Side-chain replacements in a minibinder against a peptidylprolyl isomerase

The target is a eukaryotic peptidylprolyl isomerase, an enzyme that speeds the cis-trans interconversion of peptide bonds preceding proline. Its sequence is: MGVTVQQITPGNGQTYPKKGQVVVVHYTGTLENGQKFDSSRDRGQPFKFRIGHQEVIKGWDEGVAKMSIGERAILTCSPDYGYGAIGYPGVIPPNAKLIFDVELIKLE

The site combines a largely nonpolar patch with a more polar, charged stretch of strand and loop. A 76-residue minibinder lays two helices across it, starting from this sequence: MTAEEIIAAIEQLIKTYNRYARMFEANLERYKELKRQGEEKHAQFHKELAEFLAIILESGEEMLADLLRQLREALQ

Folding the sequences together gives this model.
């Protein structure tokens, strides 16, 4: 249960997000079967959020905090760290495990 | 489902719903803040996330109504 972080590309290994910082990421989200449901890369614009403030799902608040600047990683989120028992009609089924390919671009 | 199981499902659903309601509020506040700062593209993402969360909340409300119906029937 929770979120696991599997590194693809190392970051600087020194600069990690702290609660309240704005993080800038690119991501691609897929279901367990590989079907993409969302991607900032398709939109051509990175996504920004304040980490640790529940602006995003729990898997991101905890998972991205473990990444250093420049790191690219696969975040695998259990359903309760994702969209849980409700899901999103027609796109994310209830109790879905979510897989995110996330790149931490910078902190602001 | 037994009445006990239905009650447990309702409790879990309410916890999940409240988490998304808080997330919805956070994104609405962020949207307003970014709009005020002239950060139009950044604000747009938070608006879209809030709209996404609103759909989840509506789905959760429908699920809750169905569980409440089931509980009423199980208690008859």
């Amino acid at each position: 249960m929770g979120v696991t972080v599997q590194q693809i590309t190392p970051g600087n290994g020194q600069t990690y997000p702290k609660k309240g910082q704005v993080v800038v990421v690119h991501y691609t989200g897929t279901l367990e079967n590989g079907q993409k449901f969302d991607s900032s890369r398709d939109r051509g614009q990175p996504f920004k959020f304040r980490i640790g403030h529940q602006e995003v799902i729990k898997g991101w608040d905890e998972g991205v905090a473990k990444m250093s600047i420049g790191e690219r990683a696969i975040l695998t989120c259990s359903p309760d760290y994702g969209y849980g028992a409700i899901g999103y009609p027609g796109v994310i089924p209830p109790n879905a495990k979510l897989i995110f390919d996330v790149e931490l671009i910078k902190l602001e | 489902m037994t009445a006990e199981e239905i009650i447990a499902a309702i409790e879990q659903l309410i916890k999940t719903y409240n988490r998304y309601a808080r997330m919805f509020e956070a994104n609405l506040e962020r949207y307003k803040e970014l709009k005020r700062q002239g950060e139009e593209k950044h604000a747009q993402f938070h608006k879209e996330l809030a709209e996404f969360l609103a759909i989840i909340l509506e789905s959760g409300e429908e699920m809750l109504a169905d569980l409440l119906r089931q509980l009423r029937e199980a208690l008859q």

On the target, the nonpolar patch includes Y83, I86, Y88 and P89, while the more polar stretch includes Q45, K48, R50, Q54 and E55. All structures here are computed, and every verdict on binding comes from assessing those modelled interfaces, with nothing measured. Each design is compared with the parent sequence, meaning the best one up to that point.

1. What happens if we make F52S and I56L together in the binder's second helix? The design is a poorer predicted binder. In the parent sequence, F52 rests against target Y83 and Y88, and I56 meets the same tyrosines along with target I86. The variant cannot be placed reliably on the target, so its contacts are unknown. Serine gives up a broad nonpolar surface and leucine branches differently from isoleucine, and either could matter.

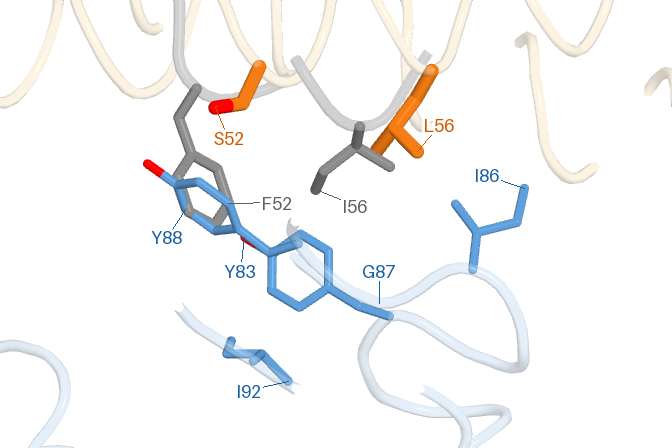
F52S and I56L near target Y83, I86 and Y88, with old side chains in gray, new ones in orange and target residues in blue. Only one of the repeated predictions is pictured each time, with dashes for its possible hydrogen bonds; only those that persist from model to model count as bonds in the text.

2. Suppose we add bulk to that helix, with I56Y and G60I? The pair is disfavored by the calculation. Binder I56 already lies against target Y83, I86 and Y88, whereas G60 only grazes I86. Larger side chains might crowd this patch, but the variant yields no trustworthy model in which to check that idea.

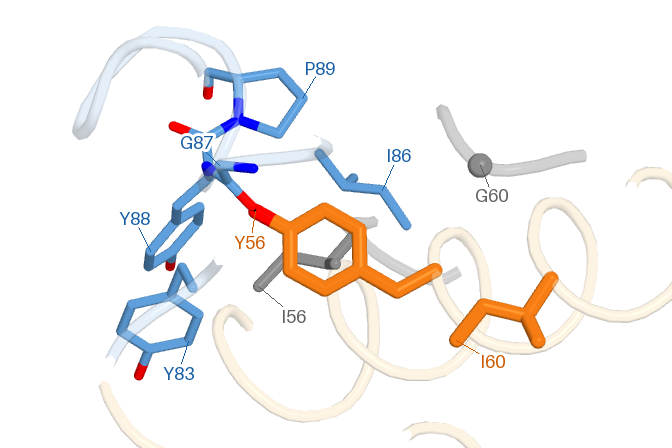
I56Y and G60I beside target Y83, I86, Y88 and P89.

3. What about I56N on its own? This replacement is predicted to be severely damaging. Asparagine is near isoleucine in size, but brings a polar amide to a position surrounded by target Y83, I86 and Y88. Again the binder's placement is uncertain, though a reasonable inference is that the patch needs the nonpolar surface isoleucine supplies.

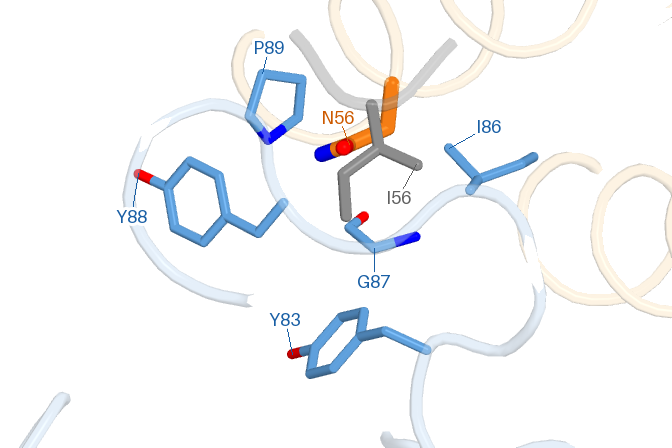
I56N among target Y83, I86, G87 and Y88.

4. How does H42N fare, near the start of the second helix? It is predicted to be tolerated, with no real gain, so the parent sequence stands. Binder H42 leans on target K48, and the smaller asparagine hardly reaches it. That particular contact seems to contribute little.

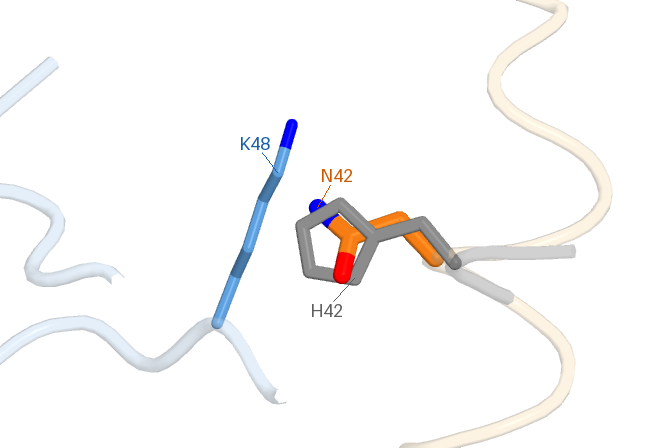
H42N next to target K48.

5. Does removing a hydroxyl group, through S59A, make a difference? Yes, the design is a better predicted binder, and it becomes the parent sequence. Serine and alanine both sit against target P89, so the contacts alone do not explain the gain. Alanine favors a helix more than serine does, and its methyl group may be a better neighbor for the nonpolar proline ring.

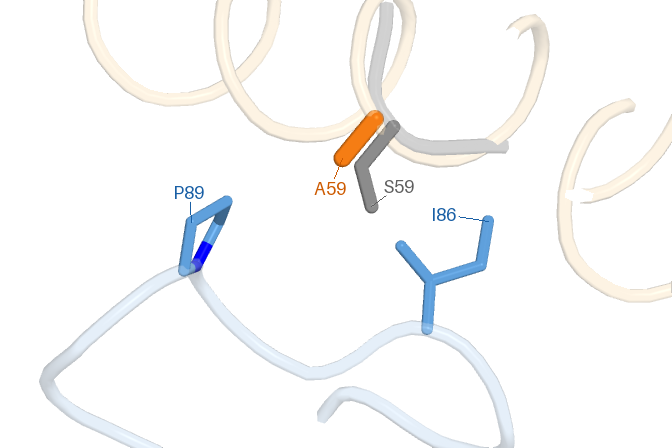
S59A beside target I86 and P89.

6. With A59 in place, what does I56V do? The calculation disfavors it. Valine keeps the branching of isoleucine but is a carbon shorter, and it touches target I86 and Y88 while losing Y83. A hydrogen bond gained between binder R22 and target Q54 does not compensate. Position 56 appears to need reach as well as nonpolar character.

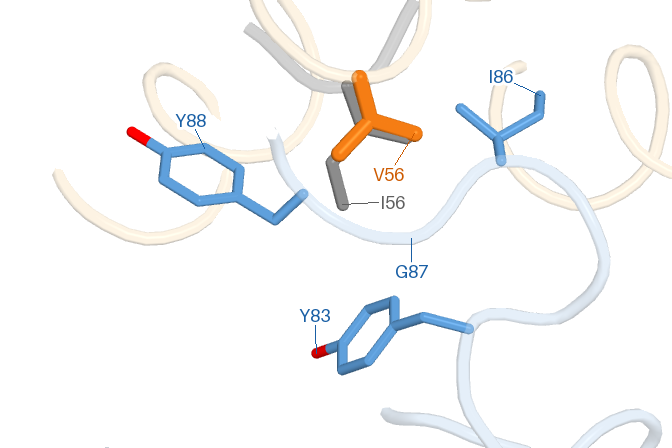
I56V with target Y83, I86 and Y88.

7. What if N27H in the first helix accompanies F45W in the second? Together they are predicted to be damaging. Histidine preserves the asparagine's hydrogen bond to the backbone of target E55, while tryptophan stays on target Q45 and F47 but leaves K48. Elsewhere, binder R22 gains a hydrogen bond to target Q54, and binder L49 meets target F47. However, binder R30 loses its salt bridge to target E55, and binder H42 and H46 come away from target V22 and E55, respectively. The larger rings may shift this end of the interface, though we cannot assign the effect to either one.

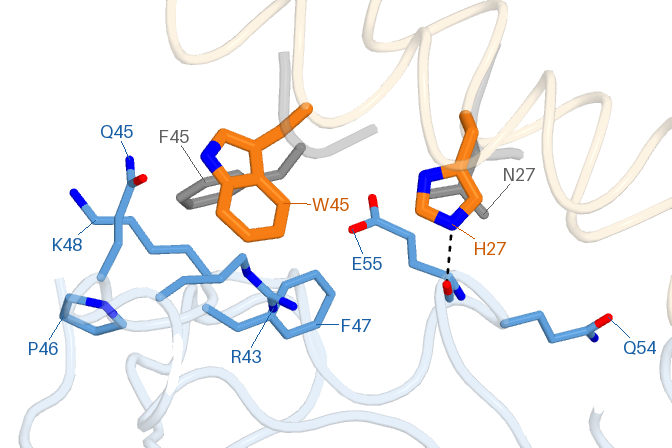
N27H and F45W near target Q45, F47, K48 and E55.

8. How does position 59 respond to a larger nonpolar side chain, with A59I? The result is a poorer predicted binder. Isoleucine keeps the alanine's contact with target P89 and adds I86, but binder I55 parts from P89 and binder H42 from target V22. The extra bulk probably disturbs how the helix sits, so that a local gain comes at its neighbors' expense.

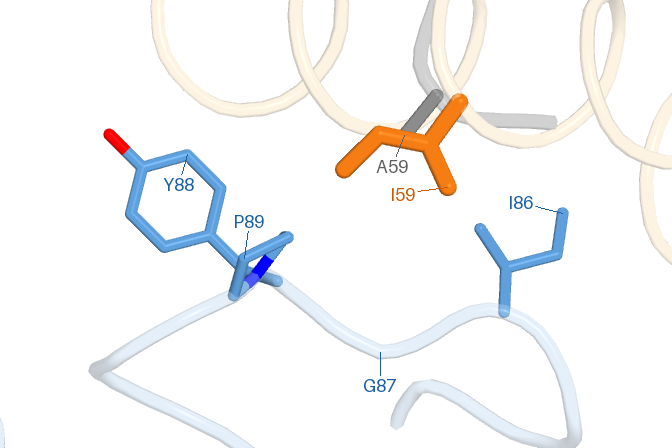
A59I alongside target I86, Y88 and P89.

9. What follows from taking a positive charge off the first helix with R22Q? The replacement is predicted to be tolerated, and the parent sequence is unchanged. Arginine only skims target Q54 in this parent, and glutamine does likewise. Although R22 forms a hydrogen bond to Q54 in some other models, the position looks peripheral.

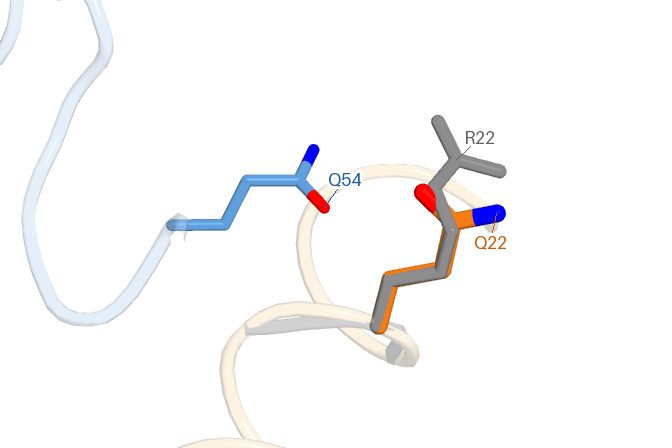
R22Q near target Q54.

10. And R19W, one turn earlier on the same helix? This design is disfavored by the calculation. The arginine lies against target K58, and tryptophan retains that contact while adding Q54, so the contacts offer no clear cause. Perhaps a large, rigid ring suits these polar surroundings less well than a flexible, charged chain.

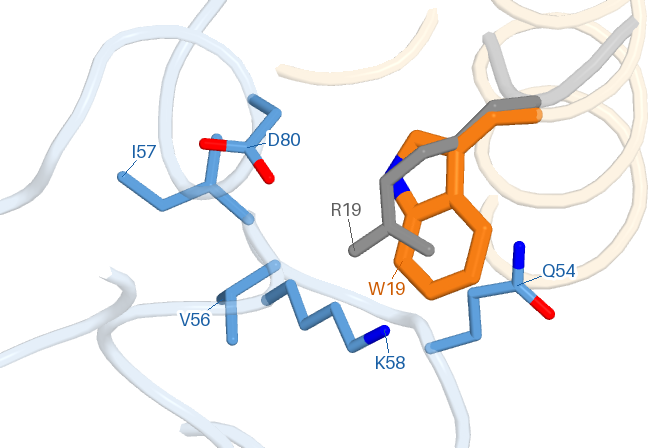
R19W with target Q54, K58 and D80.

11. What should we expect from A26S combined with F52V? The combination is predicted to be damaging. At binder position 26, alanine and serine alike make only glancing contact with target H53 and Q54. At position 52, valine keeps target Y88 but no longer reaches Y83, while elsewhere binder R22 gains a hydrogen bond to target Q54. Losing Y83 is a plausible cause, but serine could also weaken the first helix, and this design does not separate the two.

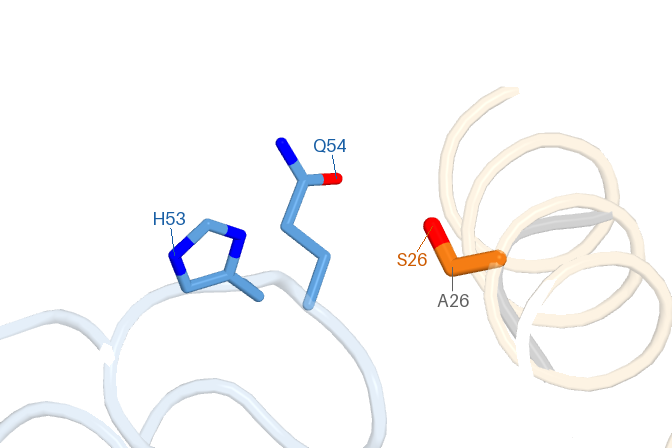
A26S beside target H53 and Q54.

12. How about T16D together with F52M? This design is a much better predicted binder, and both replacements pass into the parent sequence. Aspartate keeps the threonine's contact with target I86 and adds a hydrogen bond to the backbone of target A85. Methionine spans target Y83 and Y88 as phenylalanine does, and binder L49 now meets target F47. A carboxylate is a good acceptor for a backbone NH, and flexible methionine may settle more easily against the tyrosines. Either or both could account for the gain.

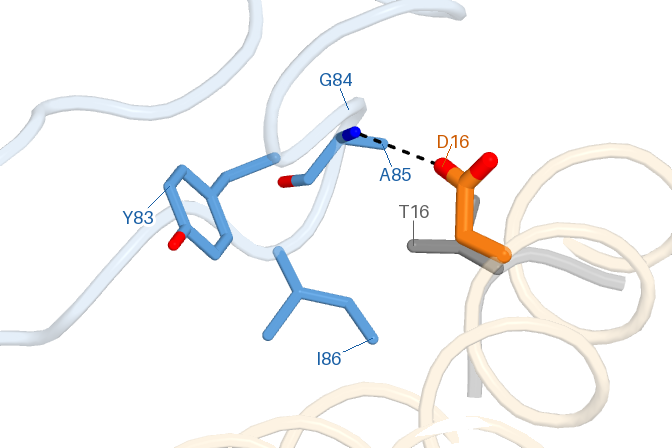
T16D near target G84, A85 and I86.

13. What happens when N27K puts a positive charge near target E55? The calculation strongly disfavors it. Binder N27 rests on E55 and donates a hydrogen bond to its backbone, whereas lysine scarcely touches target E55 or F47. Binder R30 also loses target R50 and E55, and binder D16 loses target I86. New contacts from binder A26 to target E55 and from binder H42 to target Q45 do not make up for this. A nearby opposite charge is apparently no substitute for a short side chain that fits against the backbone.

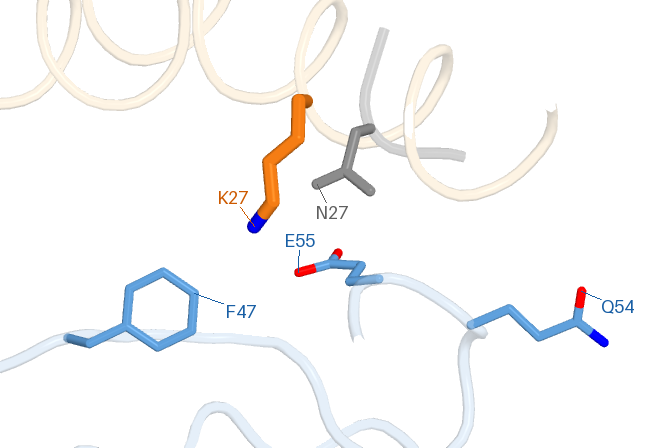
N27K with target F47, Q54 and E55.

14. What does glutamine do at position 56, in I56Q? It makes a far poorer predicted binder. The new side chain still meets target Y83 and Y88 and forms a hydrogen bond to the backbone of G87, but gives up I86. Binder Y20 loses its hydrogen bonds to the backbone of target G82 and G84, and binder M23 trades target E55 for Q54. As with asparagine, an amide seems ill suited to this nonpolar patch, even when it finds a partner.

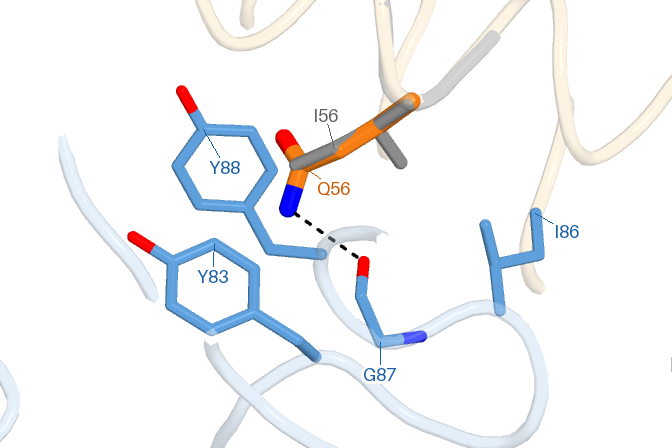
I56Q among target Y83, I86, G87 and Y88.

15. Suppose Y20I exchanges a tyrosine on the first helix for a smaller, aliphatic residue? The replacement is predicted to be advantageous and joins the parent sequence. Tyrosine forms hydrogen bonds to the backbone of target G82, Y83 and G84 and lies against Y83 and I86, while isoleucine keeps only the packing against Y83. Binder L49 also leaves target F47. Yet binder D16, Y17 and R19 gain contact with target G84, I86 and D80, respectively. The smaller side chain may let the helix settle closer, outweighing the lost hydrogen bonds.

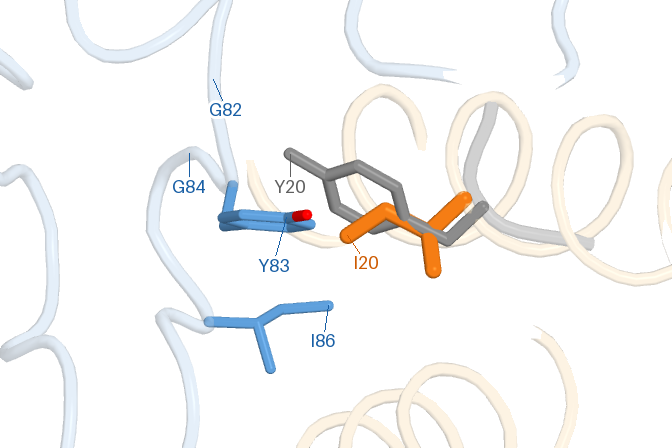
Y20I beside target G82, Y83, G84 and I86.

16. How does R30Y fare between the opposite charges of target R50 and E55? It is predicted to be roughly neutral, so the parent sequence keeps arginine. Binder R30 touches both, forming a salt bridge with E55 while sitting close to the like charge of R50. Tyrosine touches both without carrying a charge, and binder M23 loses its contact with target E55. Removing an attraction and a repulsion together may leave the balance much as it is.

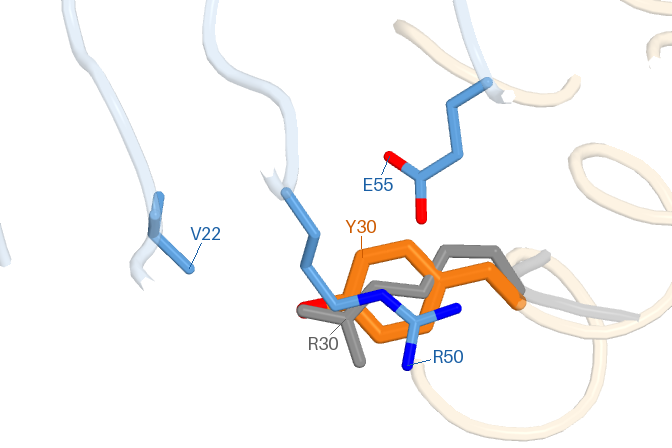
R30Y near target V22, R50 and E55.

17. What comes of pairing D16H with H42V? The design is disfavored by the calculation. Histidine at binder position 16 keeps target G84 and the hydrogen bond to the A85 backbone, but loses I86. Valine at position 42 has no stable contact, where histidine meets target V22 and K48. Binder R19 also loses its packing against target D80 and its hydrogen bond to the G82 backbone, and binder M23 leaves target E55. With losses at both ends of the site, neither replacement can be singled out.

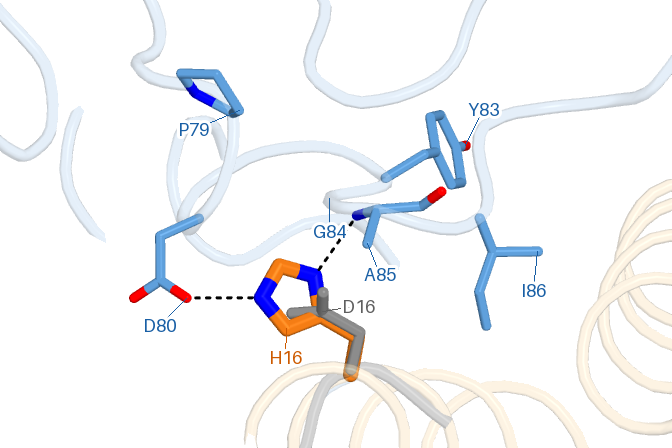
D16H with target D80, G84, A85 and I86.

The best of the series is design 15, which carries T16D, Y20I, F52M and S59A. It is a much better predicted binder than the starting design, and its interface is modelled with confidence. Its sequence is: MTAEEIIAAIEQLIKDYNRIARMFEANLERYKELKRQGEEKHAQFHKELAEMLAIILEAGEEMLADLLRQLREALQ

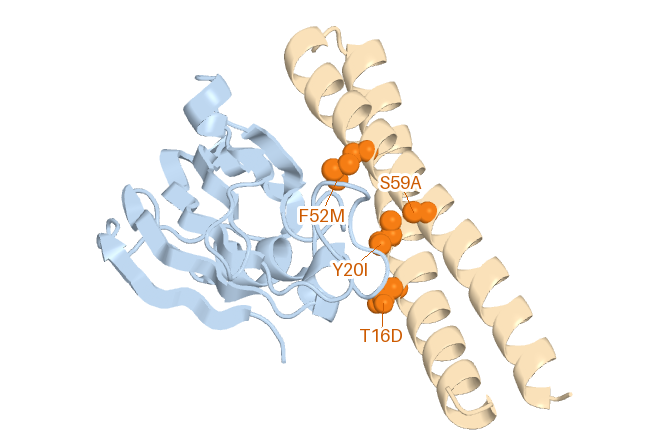
The whole final complex, with the target in pale blue, the binder in pale orange and the side chains that differ from the start as orange spheres.

So what does this target want from a binder? Against target Y83, I86, Y88 and P89, the predictions favor nonpolar side chains of well-matched size: isoleucine at binder position 56, a small alanine at 59, and isoleucine over tyrosine at 20. Binder L13, Y17, I55 and M63 complete that surface in the model. Methionine at 52, which reaches both target tyrosines, and aspartate at 16, which bonds to the backbone of target A85, are favored as a pair. On the polar side, the calculation favors keeping binder N27 against the backbone of target E55, and prefers arginine to tryptophan at 19. There is more latitude at binder positions 22, 30 and 42, where glutamine, tyrosine and asparagine, respectively, are predicted to be tolerated.

The predictions weigh most heavily against a polar amide at binder position 56 and lysine at 27. They also discourage shortening 56 or making 59 bulky and, less certainly because the replacements come in pairs, a short side chain at 52. Throughout, they favor the fit of the whole helix over any single added contact.